# Reading a mixed greasy and charged surface: a minibinder against a DUF4162 domain

## The target and its site

The target is a DUF4162 domain-containing protein from Paenibacillaceae, and the sequence used may be only one domain of it. The binder is a 90-residue minibinder. Every structure and every binding effect described here came out of a model, not an experiment, so whether any of these designs really binds is unknown.

Target sequence: MTTQYLEEADQLADRIGFIAQGKVIAVGTPEQLKASIGGKTLTIRLAEGTDSADICHLLANEHGLTAHSEEDGLTVKAAVPEAALAHAVIGNLISQGIMIDDFALSEPNLDDVYFALTPNRGNGNEVAT

Starting binder sequence: GVLFRINIEGYEFLLYEFRFFFNGKKYTEYNIMFAKGNEKLLFVGPFEEQPEAFEELLKKEDKNEEKKYKIFEKAYKILDKLLKEELKNQ

In silico complex, binder last:
Amino acid sequence: MTTQYLEEADQLADRIGFIAQGKVIAVGTPEQLKASIGGKTLTIRLAEGTDSADICHLLANEHGLTAHSEEDGLTVKAAVPEAALAHAVIGNLISQGIMIDDFALSEPNLDDVYFALTPNRGNGNEVAT
Amino acid sequence: GVLFRINIEGYEFLLYEFRFFFNGKKYTEYNIMFAKGNEKLLFVGPFEEQPEAFEELLKKEDKNEEKKYKIFEKAYKILDKLLKEELKNQ
């Protein structure tokens, strides 16, 4: 799993301001920003040949989770409110015959915060606030 | 990583290149870090929106910082020119 977008920012900046539509939609220390979204990040590494987009759709449809795939096309990340749901998700995927090479539950990083705050990034629509 | 570093009237500005993958596409974003003393504030988001976002933030935090906005705007114009020249040579 490679997360290169904001890893350097976490180490370099005292405060980070996330921007959408010419406005700062969140500002704070890296720790404040991570705390603001709560929960955990479930990271799932799928076996080669598995369509990560299908897994993202499954997570949304069956568990109501917002998920996205990483650049490798095999790593899926999902925000989960608590560890118990992550356990249930993994069990459900295995019971459906989905081959998982590895998975991990971790605290949110700055990438997780940014994507949580900008969920329609890259689809041409912007969230009105 | 850092592409450019400039200093204007004692304020340090760094232009960072960030790469990420989202919705099946690879993106490169250019973000400005504003540094004064030991405090570093990094803006993350569309590069062209950063001056407007900085002005909006100053209004929320400190209403008498119009000088900082003008310095930031000057820095943005310099960094934008440097970035455009860098991308043309690639």

The target site mixes two kinds of surface. Greasy residues (A9, L12, I16, I19, V24, Y114, F115) lie among charged ones: R15, K23 and R121 are positive, E70 and E71 negative. In the starting model, binder strand 4 paired with the target strand around R15 to I19, strand 2 laid a row of aromatics over the site, and helix 1 covered I19 to V24.

Each variant below was compared with the parent sequence, meaning the best design so far. A variant became the new parent only if it was predicted to be better.

## The edges of the sheet

The first variant carried F21I on strand 2 and Q50H on helix 1. It was predicted to be neutral. F21 had packed against target E70 and E71, whereas I21 only grazed H68 and S69, and the nearby salt bridge from binder K26 to E71 disappeared. H50 still packed on I19, as Q50 had. The F21 contact may contribute little, though the pairing leaves room for one change to mask the other.

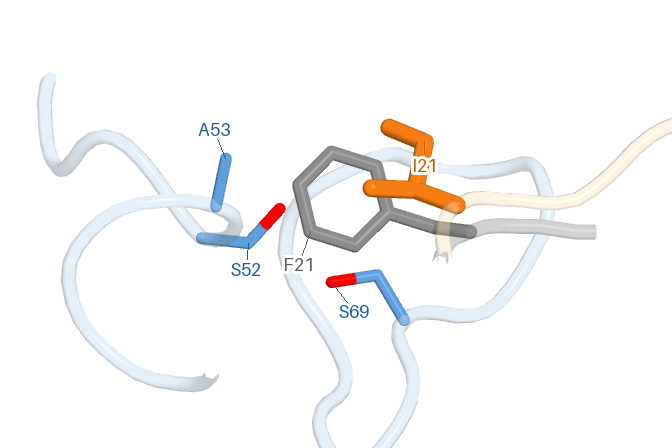
F21I, with the old binder laid onto the new pose: old side chain gray, new one orange, and target residues S52, A53 and S69 blue. These views use one predicted model apiece and draw its polar contacts as dashes; some don't hold up in repeat predictions, and the text doesn't count them.

The next variant combined G1N, at the start of strand 1, with N38R, in the loop before strand 4. It too was computed to be neutral. The backbone hydrogen bond from G1 to target E8 was lost, and N1 made only slight contact with Y5. Residue 38 stayed at the fringe near D14, before and after. Neither spot appears to carry much of the predicted binding.

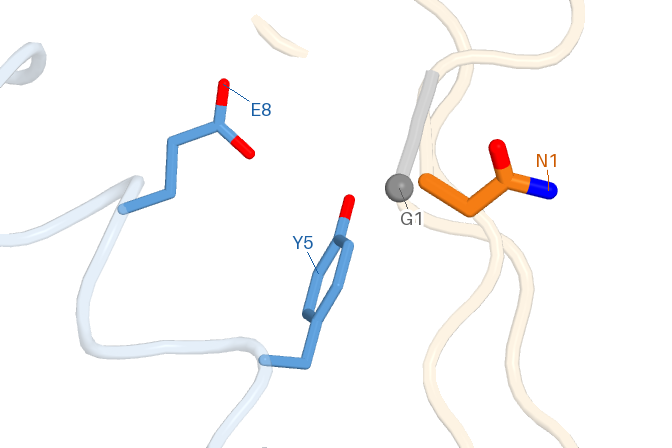
G1N, with target residues Y5 and E8.

## Where helix 1 meets the target

P46N, in the loop leading into helix 1, was joined with E49S, on the helix itself. This variant was predicted to be strongly deleterious. P46 had only brushed I19, but the E49 side chain had hydrogen-bonded to the backbone of Q21 and G22 and packed against both. The model could not place the new variant reliably, so there are no new contacts to compare, and the two mutations cannot be separated.

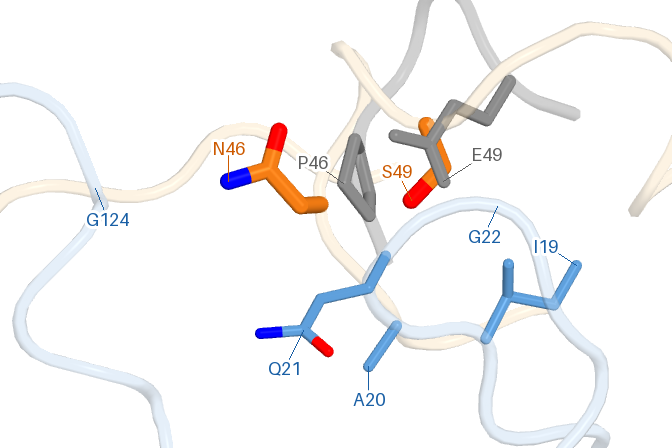
E49S and P46N, with target residues I19, A20, Q21, G22 and G124.

P46Q was then paired with A53I, one turn further along the helix. This variant also underperformed in silico by a wide margin. A53 had packed on I19 and K23, with a backbone hydrogen bond to G22. No dependable placement emerged for the variant. Isoleucine is much larger than alanine and may have crowded this close contact, but P46Q could share the blame.

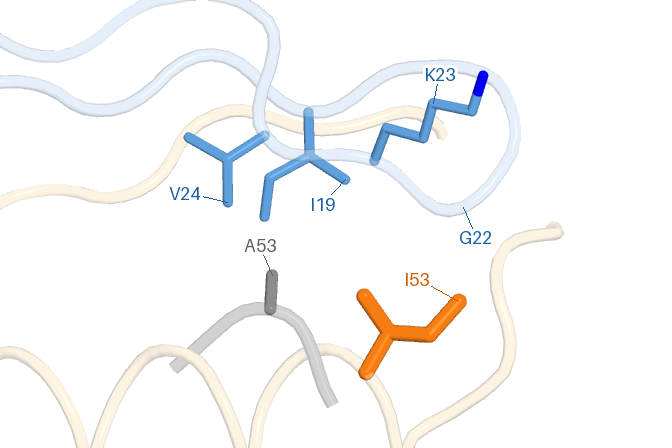
A53I, with target residues I19, G22, K23 and V24.

## Charges and leucines on strands 3 and 4

The following variant held E29K on strand 3 and K40M on strand 4, and was predicted to bind far more weakly. E29 had formed a salt bridge with target R121 and a hydrogen bond to Y5; K29 instead hydrogen-bonded to the backbone of N123. M40 kept the backbone bonds to D14 and R15 and added packing on A13. The likelier culprit is the reversed charge beside R121, though the pair does not prove it.

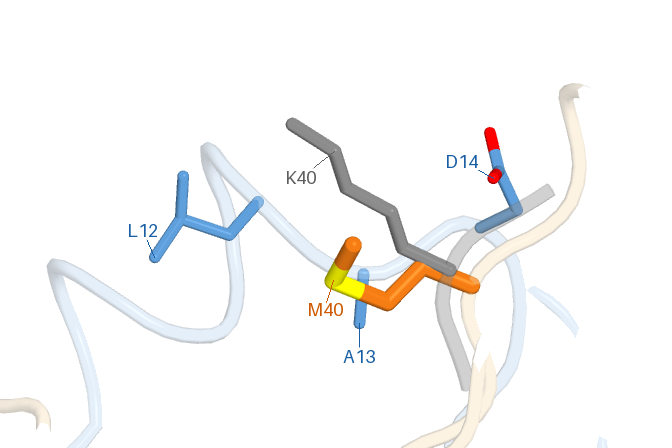
K40M, with target residues L12, A13 and D14.

E39R and L42N, both on strand 4, were tried together and were computed to be highly unfavorable. E39 had been in a salt bridge with target R15, and R39 merely skimmed D14. L42 had packed on A9; N42 kept its backbone bonds to R15 and G17 but lost that packing. Like charges near R15 and a polar group at a greasy spot could each hurt, and the variant does not say which mattered more.

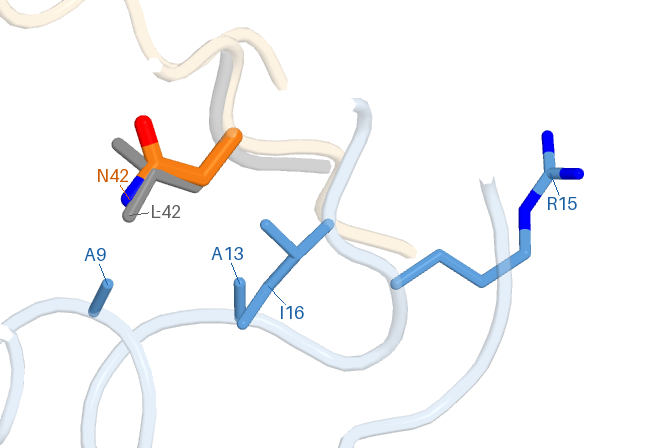
L42N, with target residues A9, A13, R15 and I16.

E49Y, back on helix 1, was made alone and was predicted to be severely deleterious. The glutamate's contacts with Q21 and G22 were the ones at stake, and the model found no reliable placement for the tyrosine variant. Tyrosine's greater bulk may not fit here, an inference only, since there is no settled pose to examine.

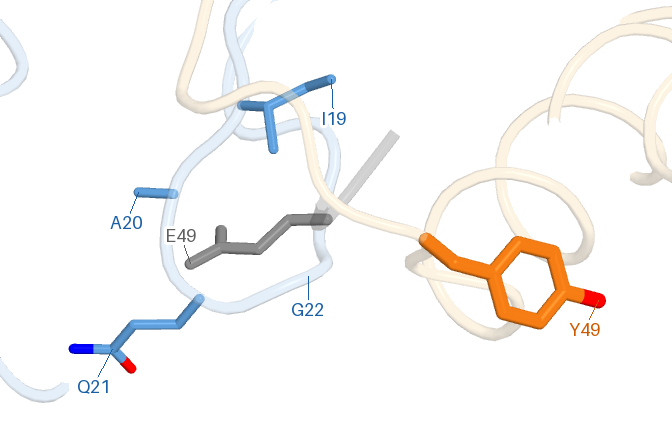
E49Y, with the variant laid onto the earlier design's pose, and target residues I19, A20, Q21 and G22.

L42F on strand 4 came with G45N, in the loop that follows. The variant was predicted to bind more weakly, a plain loss but smaller than the previous one. F42 kept A9 and even added I16. Elsewhere, Y16 traded its packing on L12 for a hydrogen bond to E8, N23 gained contacts with H68 and S69, and K26 lost its salt bridge with E71. These mixed shifts do not clearly explain the result.

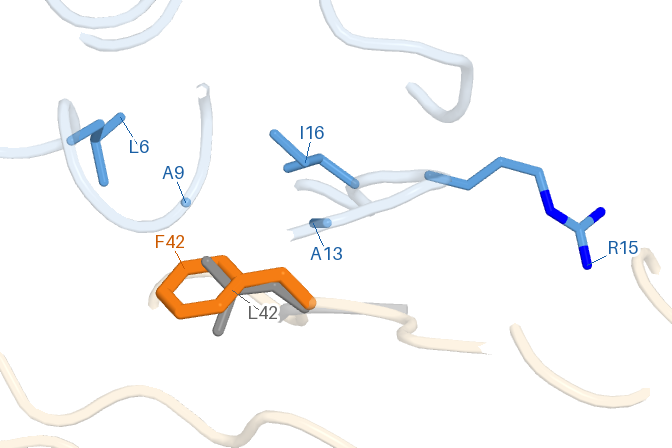
L42F, with target residues L6, A9, A13, R15 and I16.

N23Q, in the loop between strands 2 and 3, was paired with E29D on strand 3, and the result was predicted to be neutral. N23 had no steady contact, and Q23 only touched N123. D29 kept both the salt bridge with R121 and the hydrogen bond to Y5. Keeping a negative charge at this position probably preserved what mattered, in line with the poor result for the variant containing E29K.

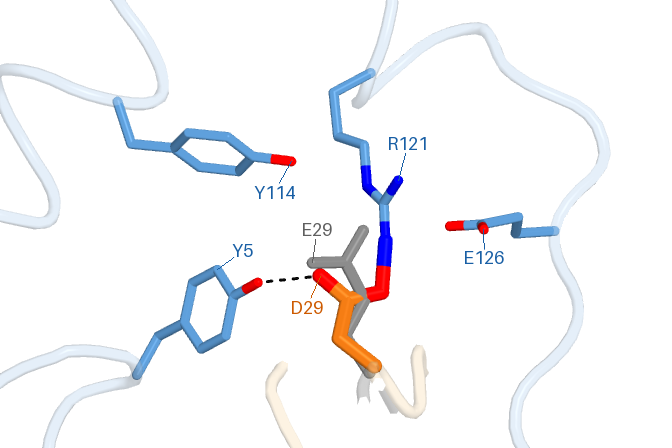
E29D, with target residues Y5, Y114, R121 and E126.

E49H tested the same helix position once more and was computed to be neutral. H49 packed on G22 but lost the hydrogen bonds to the backbone of Q21 and G22, and A53 gave up its own bond to G22. L57 gained packing on V27, which may have compensated. Losing the E49 hydrogen bonds is therefore not enough to explain the failures of the other E49 variants.

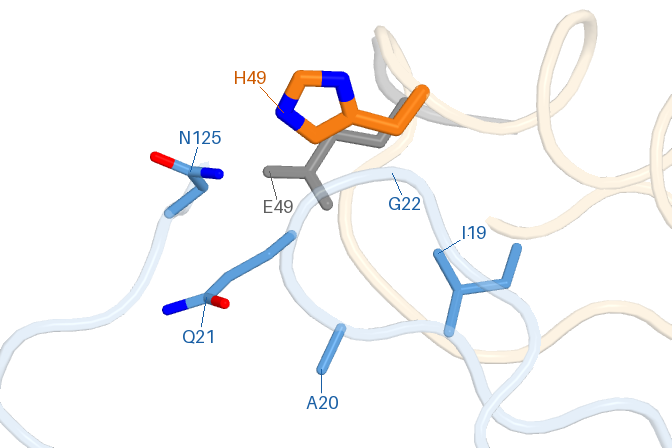
E49H, with target residues I19, A20, Q21, G22 and N125.

## The aromatic row on strand 2

F22D on strand 2 was combined with F43Y on strand 4, and the variant was predicted to bind far more weakly. F22 had packed on target F115 and R121, and F43 on I19 and V24. The model gave no trustworthy pose for the change. A charged aspartate is a poor substitute for a ring against F115, which makes it the natural suspect, but F43Y was not tested alone.

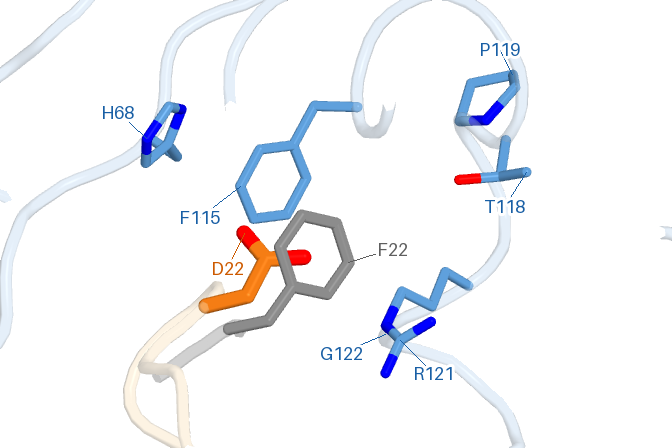
F22D, with target residues H68, F115, T118, P119, R121 and G122.

F22L was paired with E39Y on strand 4 and was also predicted to be strongly deleterious. The first mutation removed the ring facing F115 and R121; the second removed the acid that bridged to R15. With no dependable placement for the variant, the loss cannot be assigned to either one.

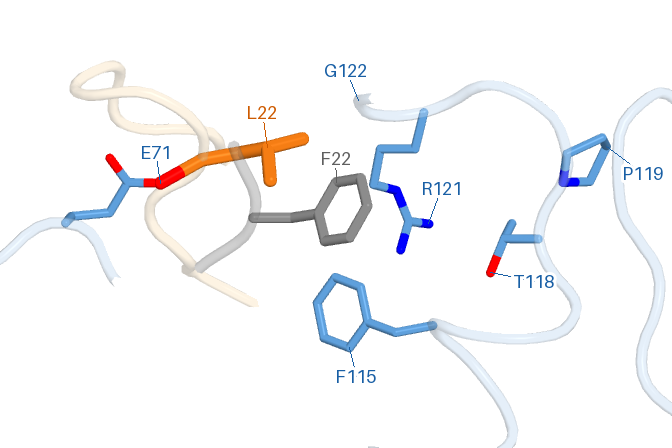
F22L, with target residues E71, F115, T118, P119, R121 and G122.

## Strand 4 and two peripheral positions

V44I, on strand 4, was predicted to be neutral. I44 kept every contact V44 had made: packing on L6, F18 and Y114, and backbone bonds to G17 and I19. One greasy side chain replaced another of similar size, so little change is unsurprising.

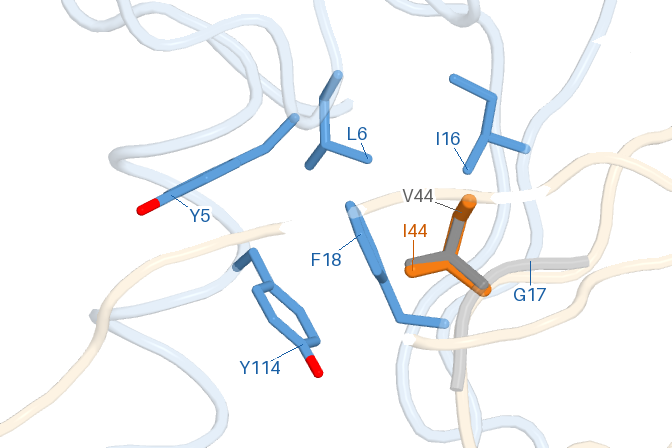
V44I, with target residues Y5, L6, I16, G17, F18 and Y114.

N38L, in the loop before strand 4, was likewise computed to be neutral. L38 stayed at the margin near D14, just as N38 had, while N31 picked up a hydrogen bond to Y5. With so little contact at residue 38, its chemistry seems to matter little.

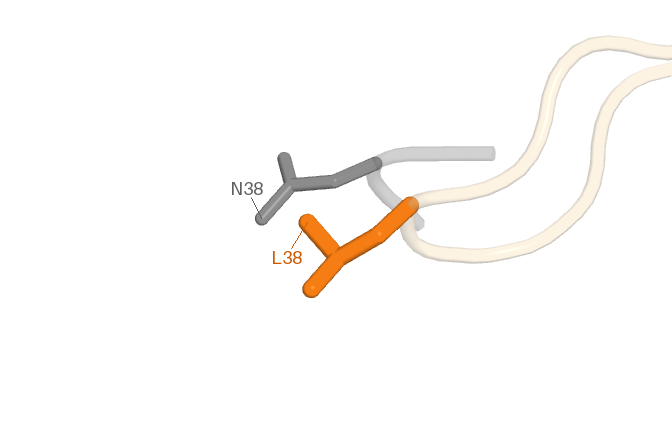
N38L, with no target residue close enough to be drawn.

R19P on strand 2 was joined with N38K, and this variant was again predicted to be neutral. R19 had only skimmed Q4 and Y5, and P19 had no steady contact. Several neighbors shifted: F21 lost E70, F22 lost R121 and K26 lost its salt bridge with E71, while E29 gained packing on Y5. Why these losses cost nothing overall is not evident from the contacts.

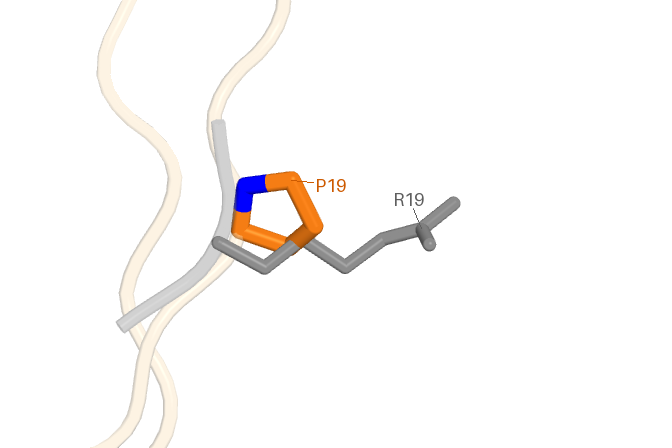
R19P, with no target residue close enough to be drawn.

F34S on strand 3 and F43L on strand 4 formed the next variant, which outperformed the parent sequence in silico and became the new parent. Residue 34 had no steady target contact in either form. L43 kept I19 but gave up V24, which L57 then covered along with V27, while the K60 side chain hydrogen-bonded to the backbone of V24. The smaller leucine may have let the helix settle closer, but F34S cannot be excluded as a contributor.

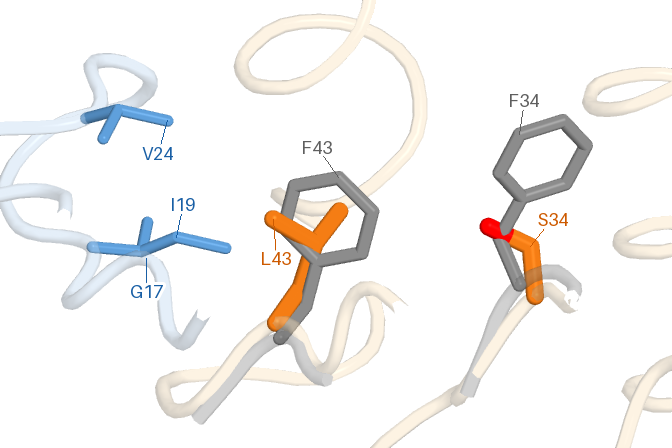
F43L and F34S, with target residues G17, I19 and V24.

## Strand 2 in the new parent

F22Y was made alone in this new parent and was predicted to be neutral. Y22 packed on H68 and F115 exactly as F22 had. Retaining the aromatic ring probably explains the tolerance.

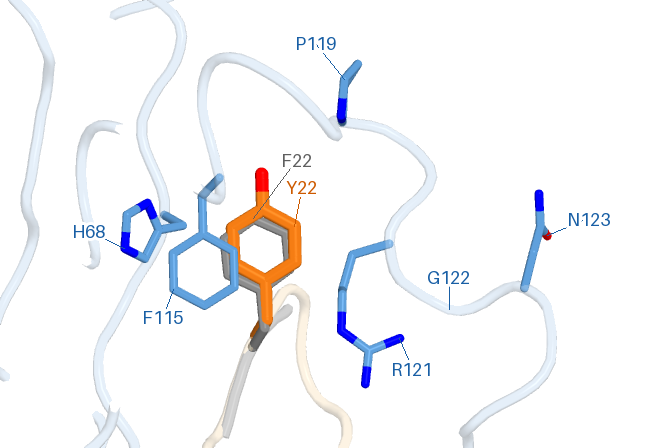
F22Y, with target residues H68, F115, P119, R121, G122 and N123.

R19P then returned, this time by itself, and was predicted to be beneficial; it was carried forward. P19 only lightly touched Y5, but F20 gained packing on L6 and Y114, and F22 gained P119. In exchange, F18 lost Y5, K25 lost a salt bridge with E126, and E29 lost its hydrogen bond to Y5. The benefit seems to come through the neighboring aromatics. Why the same mutation was neutral earlier, beside N38K in the older parent, remains open.

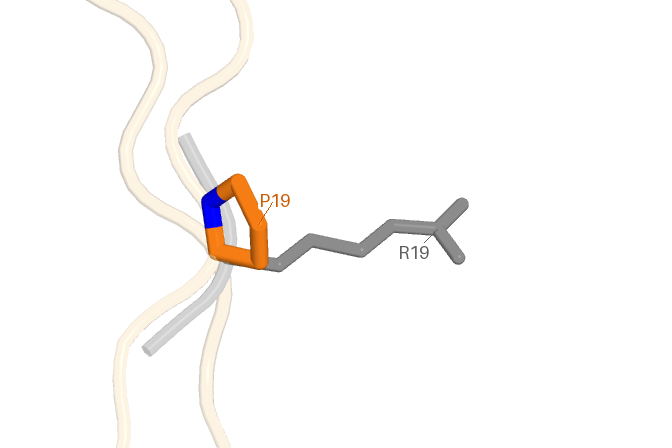
R19P, with no target residue close enough to be drawn.

## Strand 3 and the outer face of helix 1

Y27W on strand 3 was combined with E56W on helix 1. This variant was computed to be favorable and replaced the parent. W27 kept R121 and G122 and added F115; W56 kept K23 and added V24. K25, M33 and L43 also gained packing, on G122, L12 and G17, while A53 lost K23. Larger aromatic surfaces plausibly helped at both places, though the two were never separated.

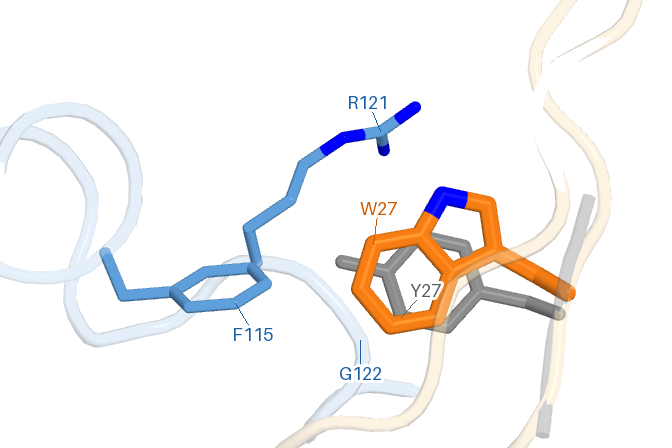
Y27W, with target residues F115, R121 and G122.

That last variant was the overall best. It differs from the start by R19P, Y27W, F34S, F43L and E56W, and is predicted to bind far more tightly.

Final binder sequence: GVLFRINIEGYEFLLYEFPFFFNGKKWTEYNIMSAKGNEKLLLVGPFEEQPEAFEWLLKKEDKNEEKKYKIFEKAYKILDKLLKEELKNQ

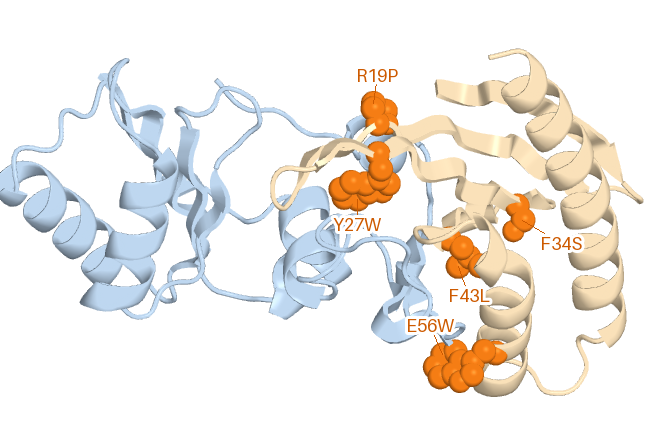
The whole final complex, with the target pale blue, the binder pale orange, and the side chains that differ from the start shown as orange spheres.

## What this target wants from a binder

The predictions favor a greasy, largely aromatic face set within a frame of well-placed charges. On strand 2, position 22 should keep an aromatic ring against F115: tyrosine was tolerated, while the variants with leucine or aspartate did badly, each alongside a second mutation. On strand 3, tryptophan at 27 looks suitable beside F115 and R121, and position 29 should stay acidic to face R121.

On strand 4, the predictions favor an acid at 39 opposite R15, leucine at 42 against A9, leucine at 43 against I19, and valine or isoleucine at 44. The evidence at 39, 42 and 43 comes only from paired mutations. On helix 1, the safest choices are a small residue at 53 and glutamate or histidine at 49, with tyrosine at 49 clearly disfavored. Tryptophan at 56 appears to suit K23 and V24.

Position 38 accepted everything tried, so effort there is unlikely to pay. The main things to avoid are positive charge near R15 or R121, polar side chains in the greasy patch, and extra bulk where the helix sits close to G22.